A Two-Helix Binder on a CBS Domain-Containing Protein

The target is a CBS domain-containing protein from a candidate bacterial phylum; what we see here may be one domain of it.
Target sequence: MMADTKSVAPDTSIAAALALMRPGGVRHLAVLDGSDFRGVVSNGDYRRLLERTPPDERMPKLAEMTVAQIMTPRESLVTARPNISLALAARLMIAKRIACLPIMDRFGRLVGLLDQKDVVAALLETLERKAPHQHNGKGMLSRR
The binder is a 75-residue miniprotein, two helices joined by a short turn.
Starting binder sequence: SKSEKKAVKKIVKKFVKKAKKKVKKYKKAFKKDGSEEELEEVIEIVEEVLELLEQIYDQWEEDAEVVYEAMEEAQ

Structure prediction before any mutation:
């Protein structure tokens, strides 16, 4: 169900990867070497690069660096199995202050990236199914 | 591209705004229905995730603007 994960190769330039993360695009990119999940690149990785790079050196680095050089490596990521509950996923995101939760199968393969927007949408759907609002038609139907 | 950036800002802000309105609506309905306690934890989680989403989005926009400007100067 966590479909449409965008991915890039480790040697993809950070300039090219940034184009995929434009406003309206994805916020996180999986870094895959073939089927081997290597890490995630996000806006935070760009911010950290800029913070430690003098202004006059920033453009050369953007032109020359690869996603593998700035990404959050797999070993540093908080990940979850596909059967994680939405509530637990949300709690992890809040507790760890993360926007993205890689979902990994038992073989260590990436199944998808779950982001905060996906979690909010799914939790809202749960509340909507339980809300009396769908039974608000009782008032309208009782007038028939 | 600048126009494109502004359009995307609007979309994300609309999503958060709509989500917050839904949370208020459901919270009120659950109170009226008497199921508030049962679902309060889920509502609180949603409220907290929405706050985190706003923080990350604002930071992302700030960071992206600097990077995009640097990219434009290279061209």
């Amino acid at each position: 169900m966590m479909a449409d994960t965008k991915s890039v190769a480790p040697d993809t330039s950070i300039a090219a990867a940034l184009a995929l993360m434009r406003p309206g695009g994805v916020r996180h990119l999986a870094v895959l070497d073939g089927s081997d999940f290597r890490g995630v690149v996000s806006n935070g990785d760009y911010r950290r690069l800029l913070e430690r790079t003098p202004p006059d050196e920033r453009m050369p680095k953007l032109a020359e660096m690869t996603v593998a050089q700035i990404m959050t490596p797999r070993e540093s990521l908080v990940t979850a199995r596909p059967n994680i509950s939405l509530a637990l996923a949300a709690r992890l995101m809040i507790a760890k202050r993360i926007a993205c939760l890689p979902i990994m199968d038992r073989f260590g393969r990436l199944v998808g990236l779950l982001d905060q927007k996906d979690v909010v949408a799914a939790l809202l759907e749960t509340l909507e199914r339980k809300a009396p609002h769908q039974h608000n038609g009782k008032g309208m139907l009782s007038r028939r | 591209s600048k126009s494109e950036k502004k359009a995307v800002k609007k979309i994300v802000k609309k999503f958060v705004k709509k989500a917050k309105k839904k949370v208020k609506k459901y919270k009120k309905a659950f109170k009226k229905d008497g199921s508030e306690e049962e679902l309060e934890e889920v509502i609180e989680i949603v409220e907290e995730v929405l706050e985190l989403l706003e923080q990350i989005y604002d930071q992302w926009e700030e960071d992206a603007e600097v990077v995009y400007e640097a990219m434009e100067e290279a061209q």

Let's look at the site. It mixes greasy and charged surface. One end of the target offers Val120, Leu123, Leu124 and Leu127, with Ala131 and Pro132 just beyond. The other offers Leu18, Leu50, Met59 and Leu62. Between and around them sit many positive residues: Arg22, Arg27, Arg47, Arg58, Arg91, Arg97 and Lys117. The binder's helix 1 lies mainly along the first greasy patch. Its helix 2 starts there too, then runs past Ile94, Arg97 and Arg47 towards the second patch.

Each mutant is built on the template, the best design so far, and replaces it only if it is predicted to do better. Structures and outcomes alike are computed: no experiment has tested any of these effects, so treat them as a model's predictions.

1. The first mutant carries two mutations, Phe15→Trp in helix 1 and Tyr68→Glu in helix 2. Their combined effect on binding is predicted to be neutral, so the template stays. Phe15 rests against the target's Lys117 and Val120, and Trp15 does the same. Tyr68 touches Leu18, Arg22 and Pro23, and its side chain hydrogen-bonds to the backbone of Arg22; Glu68 holds none of this reliably. Presumably one large aromatic ring simply stands in for another at position 15.

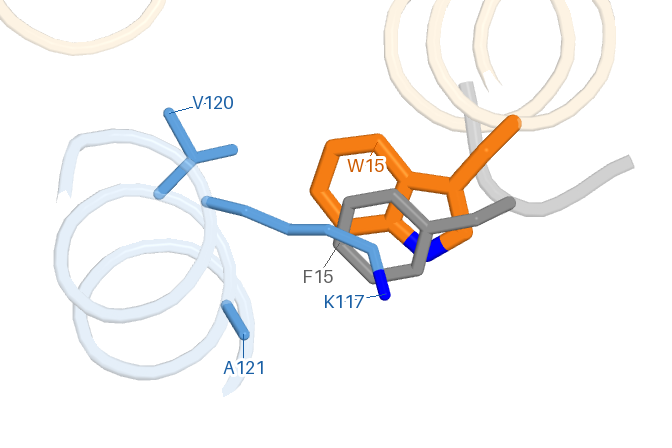
Close-up of Phe15→Trp, with the old side chain in gray, the new one in orange, and the target's Lys117, Val120 and Ala121 in blue. In every panel, a dashed line is a polar contact in that particular model; only those that persist from model to model count as bonds in the text.

2. Next come Tyr26→Phe in helix 1 and, again, Tyr68→Glu in helix 2. Carrying both, the binder is predicted to bind better than the template, and it becomes the new one. Tyr26 lies against the target's Leu127, Glu128 and Ala131; Phe26 keeps all three and adds Leu124. Glu68 now forms a salt bridge with Arg22. A plausible reason is that Phe, lacking Tyr's hydroxyl, suits the leucines better, but the two mutations are not separated here.

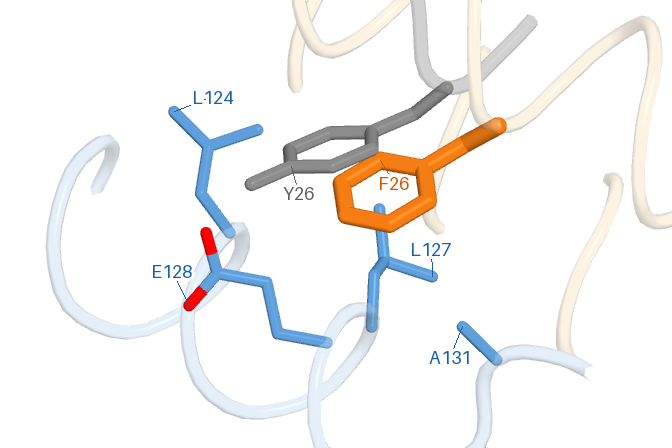
Close-up of Tyr26→Phe, with the target's Leu124, Leu127, Glu128 and Ala131.

3. This mutant has a single mutation, Glu48→Arg, midway along helix 2. Status: predicted affinity is retained, and the template does not change. Glu48 rests against the target's Ile94, and so does Arg48, despite the reversed charge. Farther along the helix, Ala70 loses its touch on Arg58. Probably the carbon chain of either residue is enough to cover Ile94.

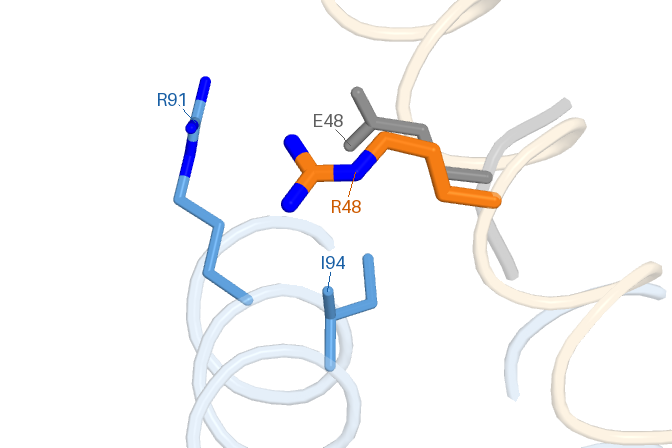
Close-up of Glu48→Arg, with the target's Arg91 and Ile94.

4. Now Phe15→Tyr in helix 1 meets Ile43→Tyr near the start of helix 2. With both in the binder, we have what is likely a much poorer binder than the template, which is kept. In the template, Phe15 covers Lys117 and Val120 while Ile43 leans on Leu127. For the mutant, the model cannot place either tyrosine with confidence, so there are no new contacts to read. One inference is that adding hydroxyls to a greasy interface is costly, though we can't say which tyrosine does the harm.

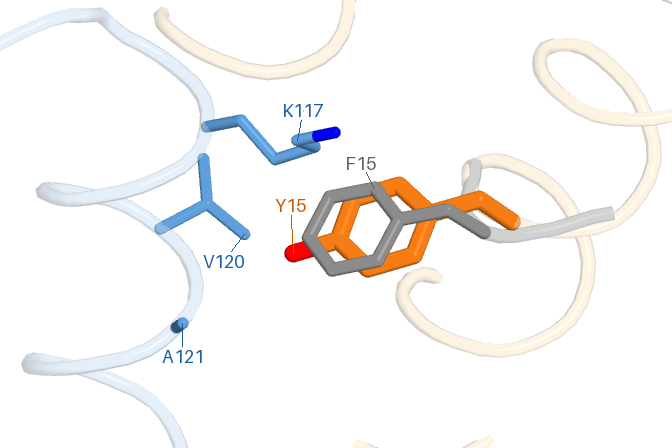
Close-up of Phe15→Tyr, with the target's Lys117, Val120 and Ala121.

5. Here Val67→Gly stands alone, in the second half of helix 2. Binding after this mutation is predicted to be weaker, and the template holds. Val67 nestles among the target's Leu18, Tyr46 and Leu50. The glycine mutant gets no reliable pose, but the likely reason is simple: glycine has no side chain with which to fill that greasy spot.

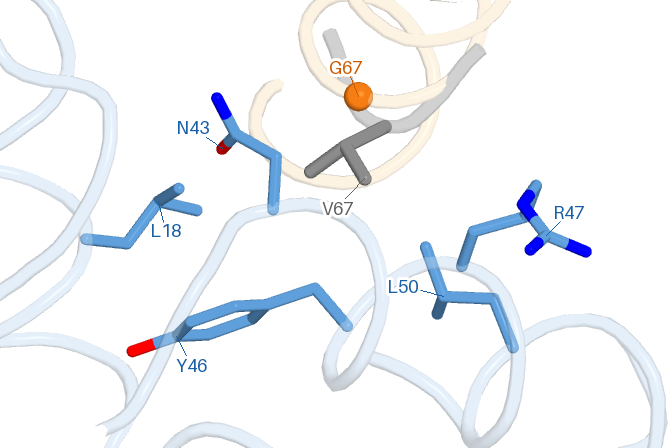
Close-up of Val67→Gly, the mutant laid onto the earlier design's pose, with the target's Leu18, Asn43, Tyr46, Arg47 and Leu50.

6. Two mutations near the turn follow, Ala29→Val in helix 1 and Val42→Tyr in helix 2. Their joint effect is predicted to be detrimental, so the template is unchanged. Ala29 gives up its contact with the target's Pro132 on becoming valine. Tyr42 keeps Leu127 and reaches Lys130 and Ala131, but leaves Leu123. Around them, Phe26 loses Ala131, Phe30 loses Leu127 and Asp33 loses Pro132. Perhaps the added bulk disturbs these neighbors; which mutation is responsible stays open.

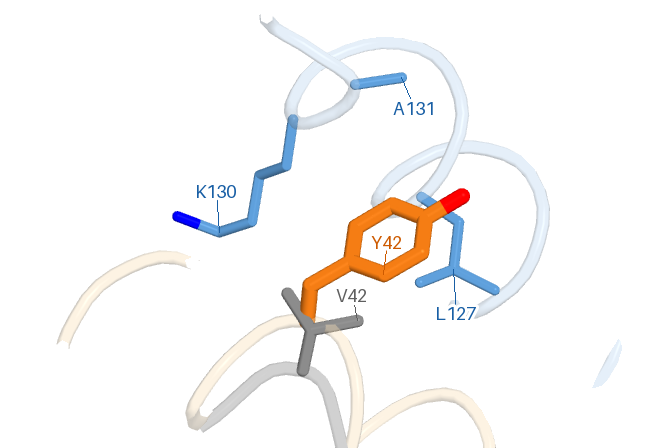
Close-up of Val42→Tyr, the old binder laid onto the new pose, with the target's Leu127, Lys130 and Ala131.

7. The next mutant pairs Val42→Leu with Met71→Leu, at opposite ends of helix 2. Carrying them, the binder is predicted to bind far better than the template, and it takes over that role. Val42 touches Leu123 and Leu127; Leu42 keeps only Leu127. Met71 sits on Met59 and Leu62; Leu71 keeps Leu62 and trades Met59 for Leu50. Val46 also drops Leu124. Both positions stay greasy, as their surroundings would seem to ask, but the contacts alone don't explain so large a gain, nor which leucine earns it.

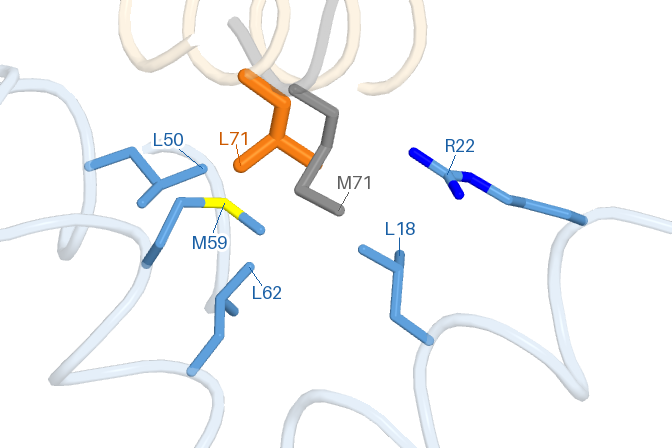
Close-up of Met71→Leu, with the target's Leu18, Arg22, Leu50, Met59 and Leu62.

8. We turn to Phe26→Glu in helix 1 together with Val49→Ala in helix 2. Status: predicted affinity is strongly diminished, and the template stays put. Glu26 still touches Leu127 and Ala131 and gains a hydrogen bond to His133, but it leaves Leu124 and Glu128. Val49 covers Ala90, Ile94, Gln116 and Val120; Ala49 keeps only Gln116, through a hydrogen bond from its own backbone. The likely trouble is a shared loss of greasy cover, and the pair can't be split.

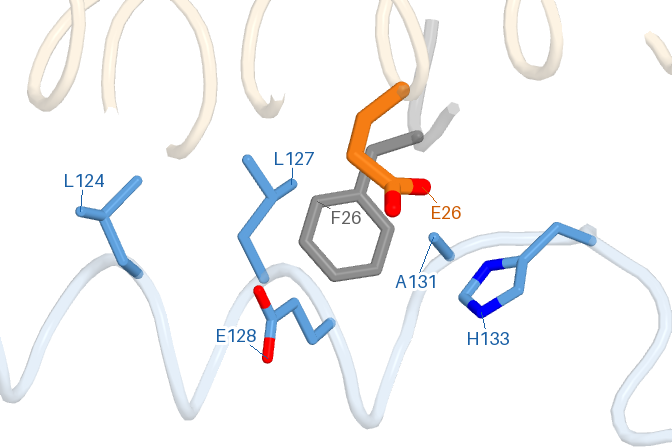
Close-up of Phe26→Glu, with the target's Leu124, Leu127, Glu128, Ala131 and His133.

9. Phe30→Leu, near the end of helix 1, comes with Leu50→Lys in helix 2. This double mutant is likely a much poorer binder than the template, which survives again. Phe30 spreads over the target's Leu127, Lys130, Ala131 and Pro132, while Leu50 presses on Val120. The model settles on no trustworthy position for either replacement. A charged lysine is probably a poor partner for Val120, but how much Leu30 adds to the damage is unknown.

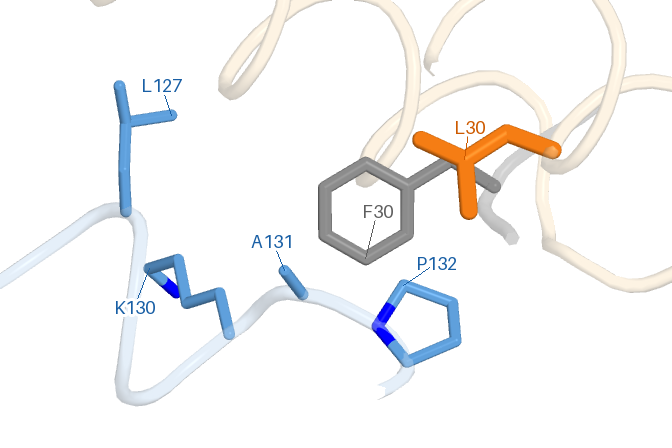
Close-up of Phe30→Leu, with the target's Leu127, Lys130, Ala131 and Pro132.

10. A lone mutation now, Gln55→Glu, in the middle of helix 2. Binding after it is predicted to be about the same, and the template is retained. Gln55 hydrogen-bonds to the target's Arg97; Glu55 meets the same arginine through a salt bridge. Elsewhere Val8 picks up Gly25 and Phe30 lets go of Lys130. It seems that either polar side chain can satisfy Arg97, with no clear bonus for the charge.

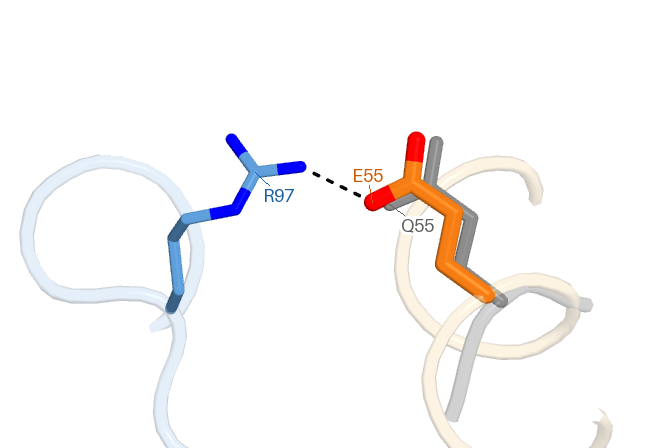
Close-up of Gln55→Glu, with the target's Arg97.

11. Position 26 returns with Phe26→Met, alongside Leu53→Tyr in helix 2. The effect of the pair is predicted to be neutral, and the template remains. Met26 keeps Leu127 and Glu128 but gives up Leu124 and Ala131. Tyr53 holds on to Gln116, as Leu53 does, and adds Lys117, while Val46 gains Leu124. Methionine is still hydrophobic, which may be why it is tolerated, though Tyr53 could be offsetting a small loss.

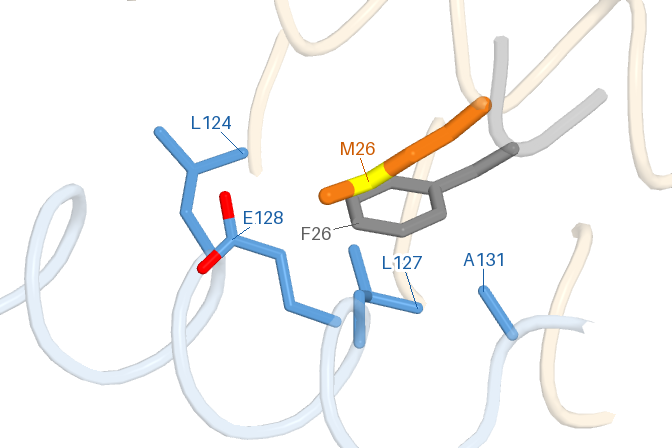
Close-up of Phe26→Met, with the target's Leu124, Leu127, Glu128 and Ala131.

12. This mutant joins Lys22→Tyr in helix 1 to Glu62→Trp in helix 2. Carrying both, the binder is predicted to bind far worse than the template, so nothing is carried forward. Tyr22 touches the target's Leu124 just as Lys22 does. Trp62 still lies on Arg47, but Glu62's salt bridge to that arginine is gone. Ile56 also loses Ala99, Asp63 loses Gly44 and Val67 loses Tyr46. Removing a negative charge beside Arg47 probably hurts, but the share owed to Tyr22 is unclear.

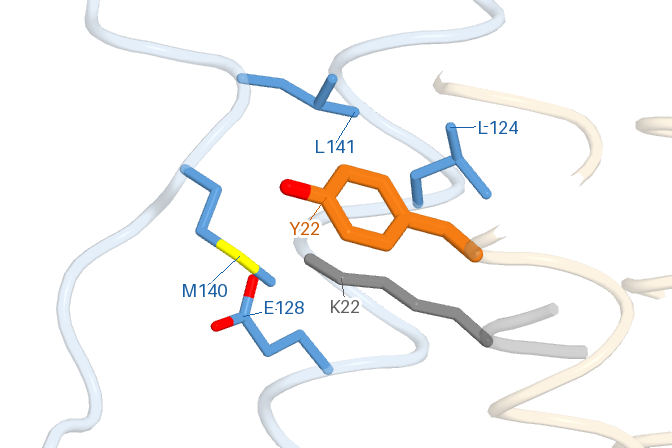
Close-up of Lys22→Tyr, with the target's Leu124, Glu128, Met140 and Leu141.

13. Both mutations here are in helix 2: Val46→Thr and Val66→Ala. Status: predicted affinity is retained, and the template stands. Thr46 keeps Val46's contact with the target's Leu123. Ala66 stays on Arg47 but no longer reaches Glu51, as its smaller size would suggest. Other contacts shuffle: Val49 gains Val119 and Ile56 gains Gln116, while Leu42 loses Leu127, Leu71 loses Leu62 and Glu62 loses its salt bridge with Arg47.

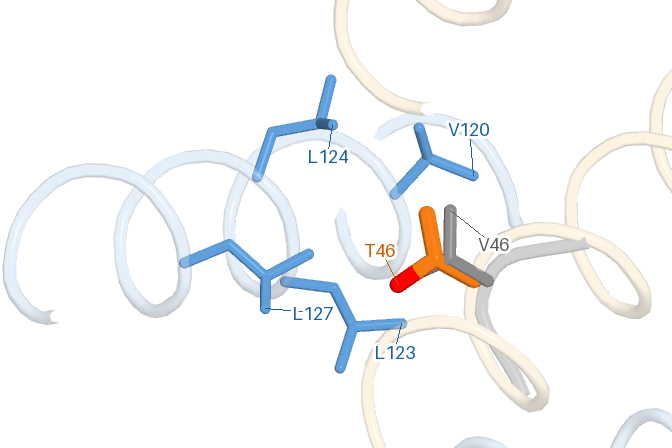
Close-up of Val46→Thr, with the target's Val120, Leu123, Leu124 and Leu127.

14. A single mutation again, Trp60→Asn in helix 2. With it in place we have what is likely a better binder than the template, and it becomes the new one. Trp60 lies against the target's Arg27. Asn60 does too, and adds a hydrogen bond to Asn43; the only recorded loss is Phe30's contact with Lys130. A small polar side chain probably suits these polar neighbors better than a broad aromatic one, and here no second mutation clouds the reading.

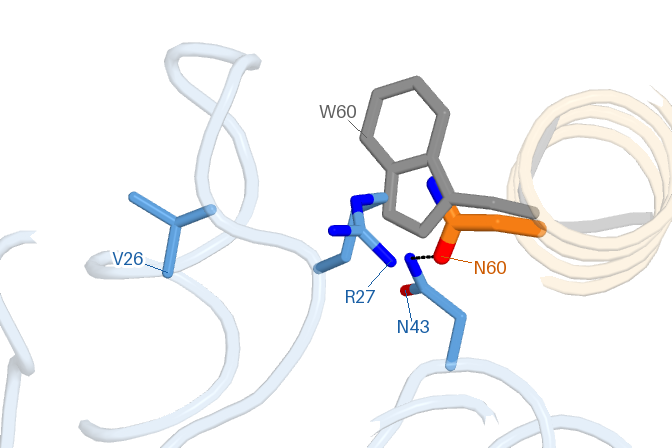
Close-up of Trp60→Asn, with the target's Val26, Arg27 and Asn43.

15. Ala70→Val, late in helix 2, is also on its own. Binding after this mutation is predicted to be much weaker, and the template keeps its alanine. Ala70 touches Leu50 and Arg58, and its backbone hydrogen-bonds to Arg58. Val70 keeps both touches but loses that hydrogen bond. Nearby, Leu71 swaps Leu50 for Leu18, Glu62 loses its salt bridge with Arg47, and Val8 leaves Gly24. The likely inference is that there is little room here for a larger side chain.

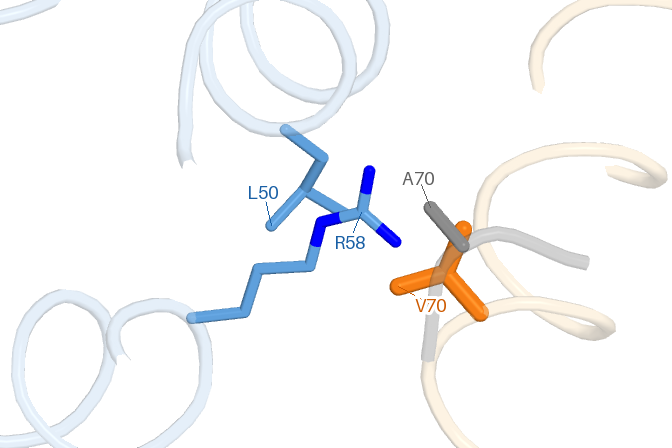
Close-up of Ala70→Val, with the target's Leu50 and Arg58.

16. Asn60→Ser now comes with Val67→Ile, both in helix 2. Their effect on binding is predicted to be neutral, and the template is unchanged. Ser60 stays on the target's Arg27 but loses the hydrogen bond to Asn43. Ile67 keeps Leu18, Tyr46, Arg47 and Leu50 and adds Asn43. Isoleucine is a slightly larger greasy residue, so it plausibly fills the same spot; whether it also makes up for the serine can't be told.

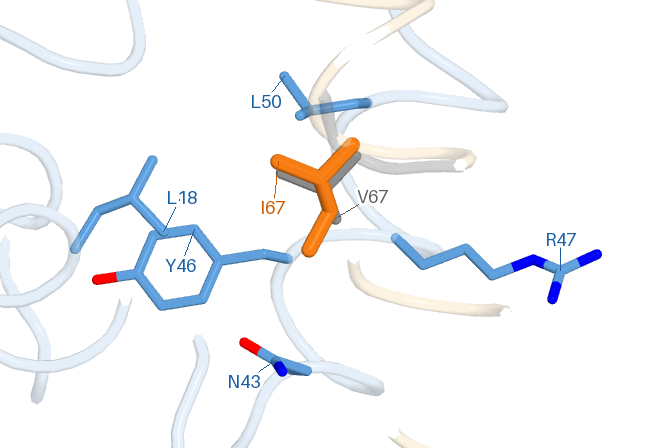
Close-up of Val67→Ile, with the target's Leu18, Asn43, Tyr46, Arg47 and Leu50.

17. Val12→Asp in helix 1 is paired with Val46→Thr in helix 2. Carrying the two, the binder is predicted to bind far worse than the template, which stays. Val12 has no lasting contact with the target, whereas Asp12 forms salt bridges with Arg27 and Lys117. Thr46 moves from Leu123 and Leu124 to Leu127, and the whole binder settles differently. The new salt bridges clearly don't explain the fall. Since Thr46 appears in an earlier neutral pair, suspicion leans towards Asp12, without proof.

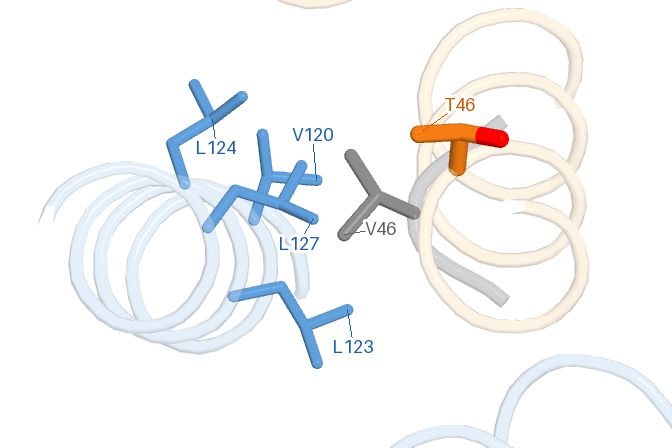
Close-up of Val46→Thr, with the target's Val120, Leu123, Leu124 and Leu127.

18. The last mutant carries Ala19→Ser in helix 1 and Val49→Leu in helix 2. Status: predicted affinity is retained, and the template is left as it is. Ser19, like Ala19, only grazes the target's Val120 and Leu124. Leu49 keeps everything Val49 touches, namely Ala90, Ile94, Gln116 and Val120, and adds Met93 and Val119. The longer greasy side chain reaches further, yet the extra contacts bring no predicted gain.

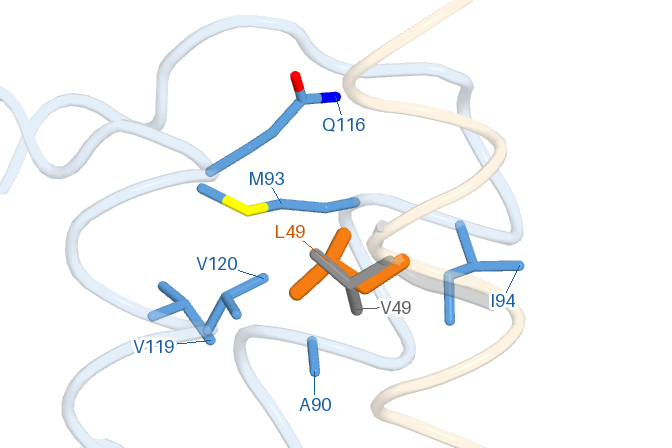
Close-up of Val49→Leu, with the target's Ala90, Met93, Ile94, Gln116, Val119 and Val120.

So the overall best is the mutant from trial 14. It carries Tyr26→Phe, Val42→Leu, Trp60→Asn, Tyr68→Glu and Met71→Leu, and is predicted to bind far better than the starting design.
Final binder sequence: SKSEKKAVKKIVKKFVKKAKKKVKKFKKAFKKDGSEEELEELIEIVEEVLELLEQIYDQNEEDAEVVEEALEEAQ

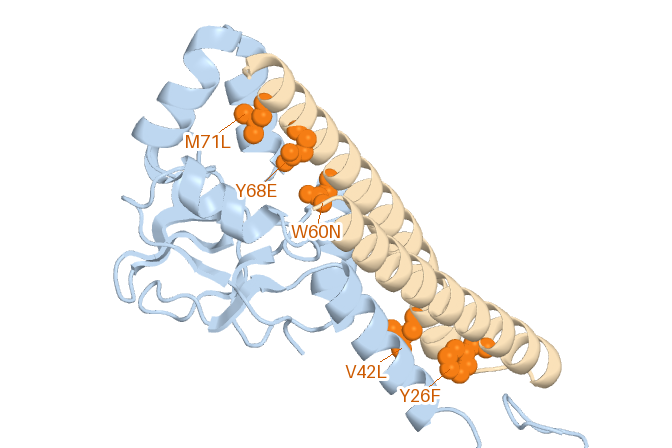
The whole final complex, target in pale blue and binder in pale orange, with the side chains that differ from the start as orange spheres.

What does this target want from a binder? Around Leu124 and Leu127, the predictions favor hydrophobic side chains at 26, 42 and 43. Phe or Met serves at 26, and Leu at 42 belongs to the pair with the largest gain. Phe15 and Phe30 belong to the same greasy cover, and Trp is tolerated at 15. In the middle of helix 2, Val or Leu suits position 49. Towards the far end, Val or Ile suits 67, where Gly fails on its own, and Leu at 71 comes with that same large gain.

Around the arginines, the predictions favor polar or negative side chains: Gln or Glu at 55 for Arg97, a small polar residue at 60 beside Arg27, Glu at 62 for Arg47, and Glu at 68, which can pair with Arg22.

As for what to avoid, the clearest single warning is against bulk at 70, where alanine sits close to Arg58. Paired mutants add softer ones: charge at 26 or 50, Tyr at 42 or 43, Trp at 62, and Asp at 12, even though it finds positive partners. New contacts alone, then, are no promise of a better predicted binder.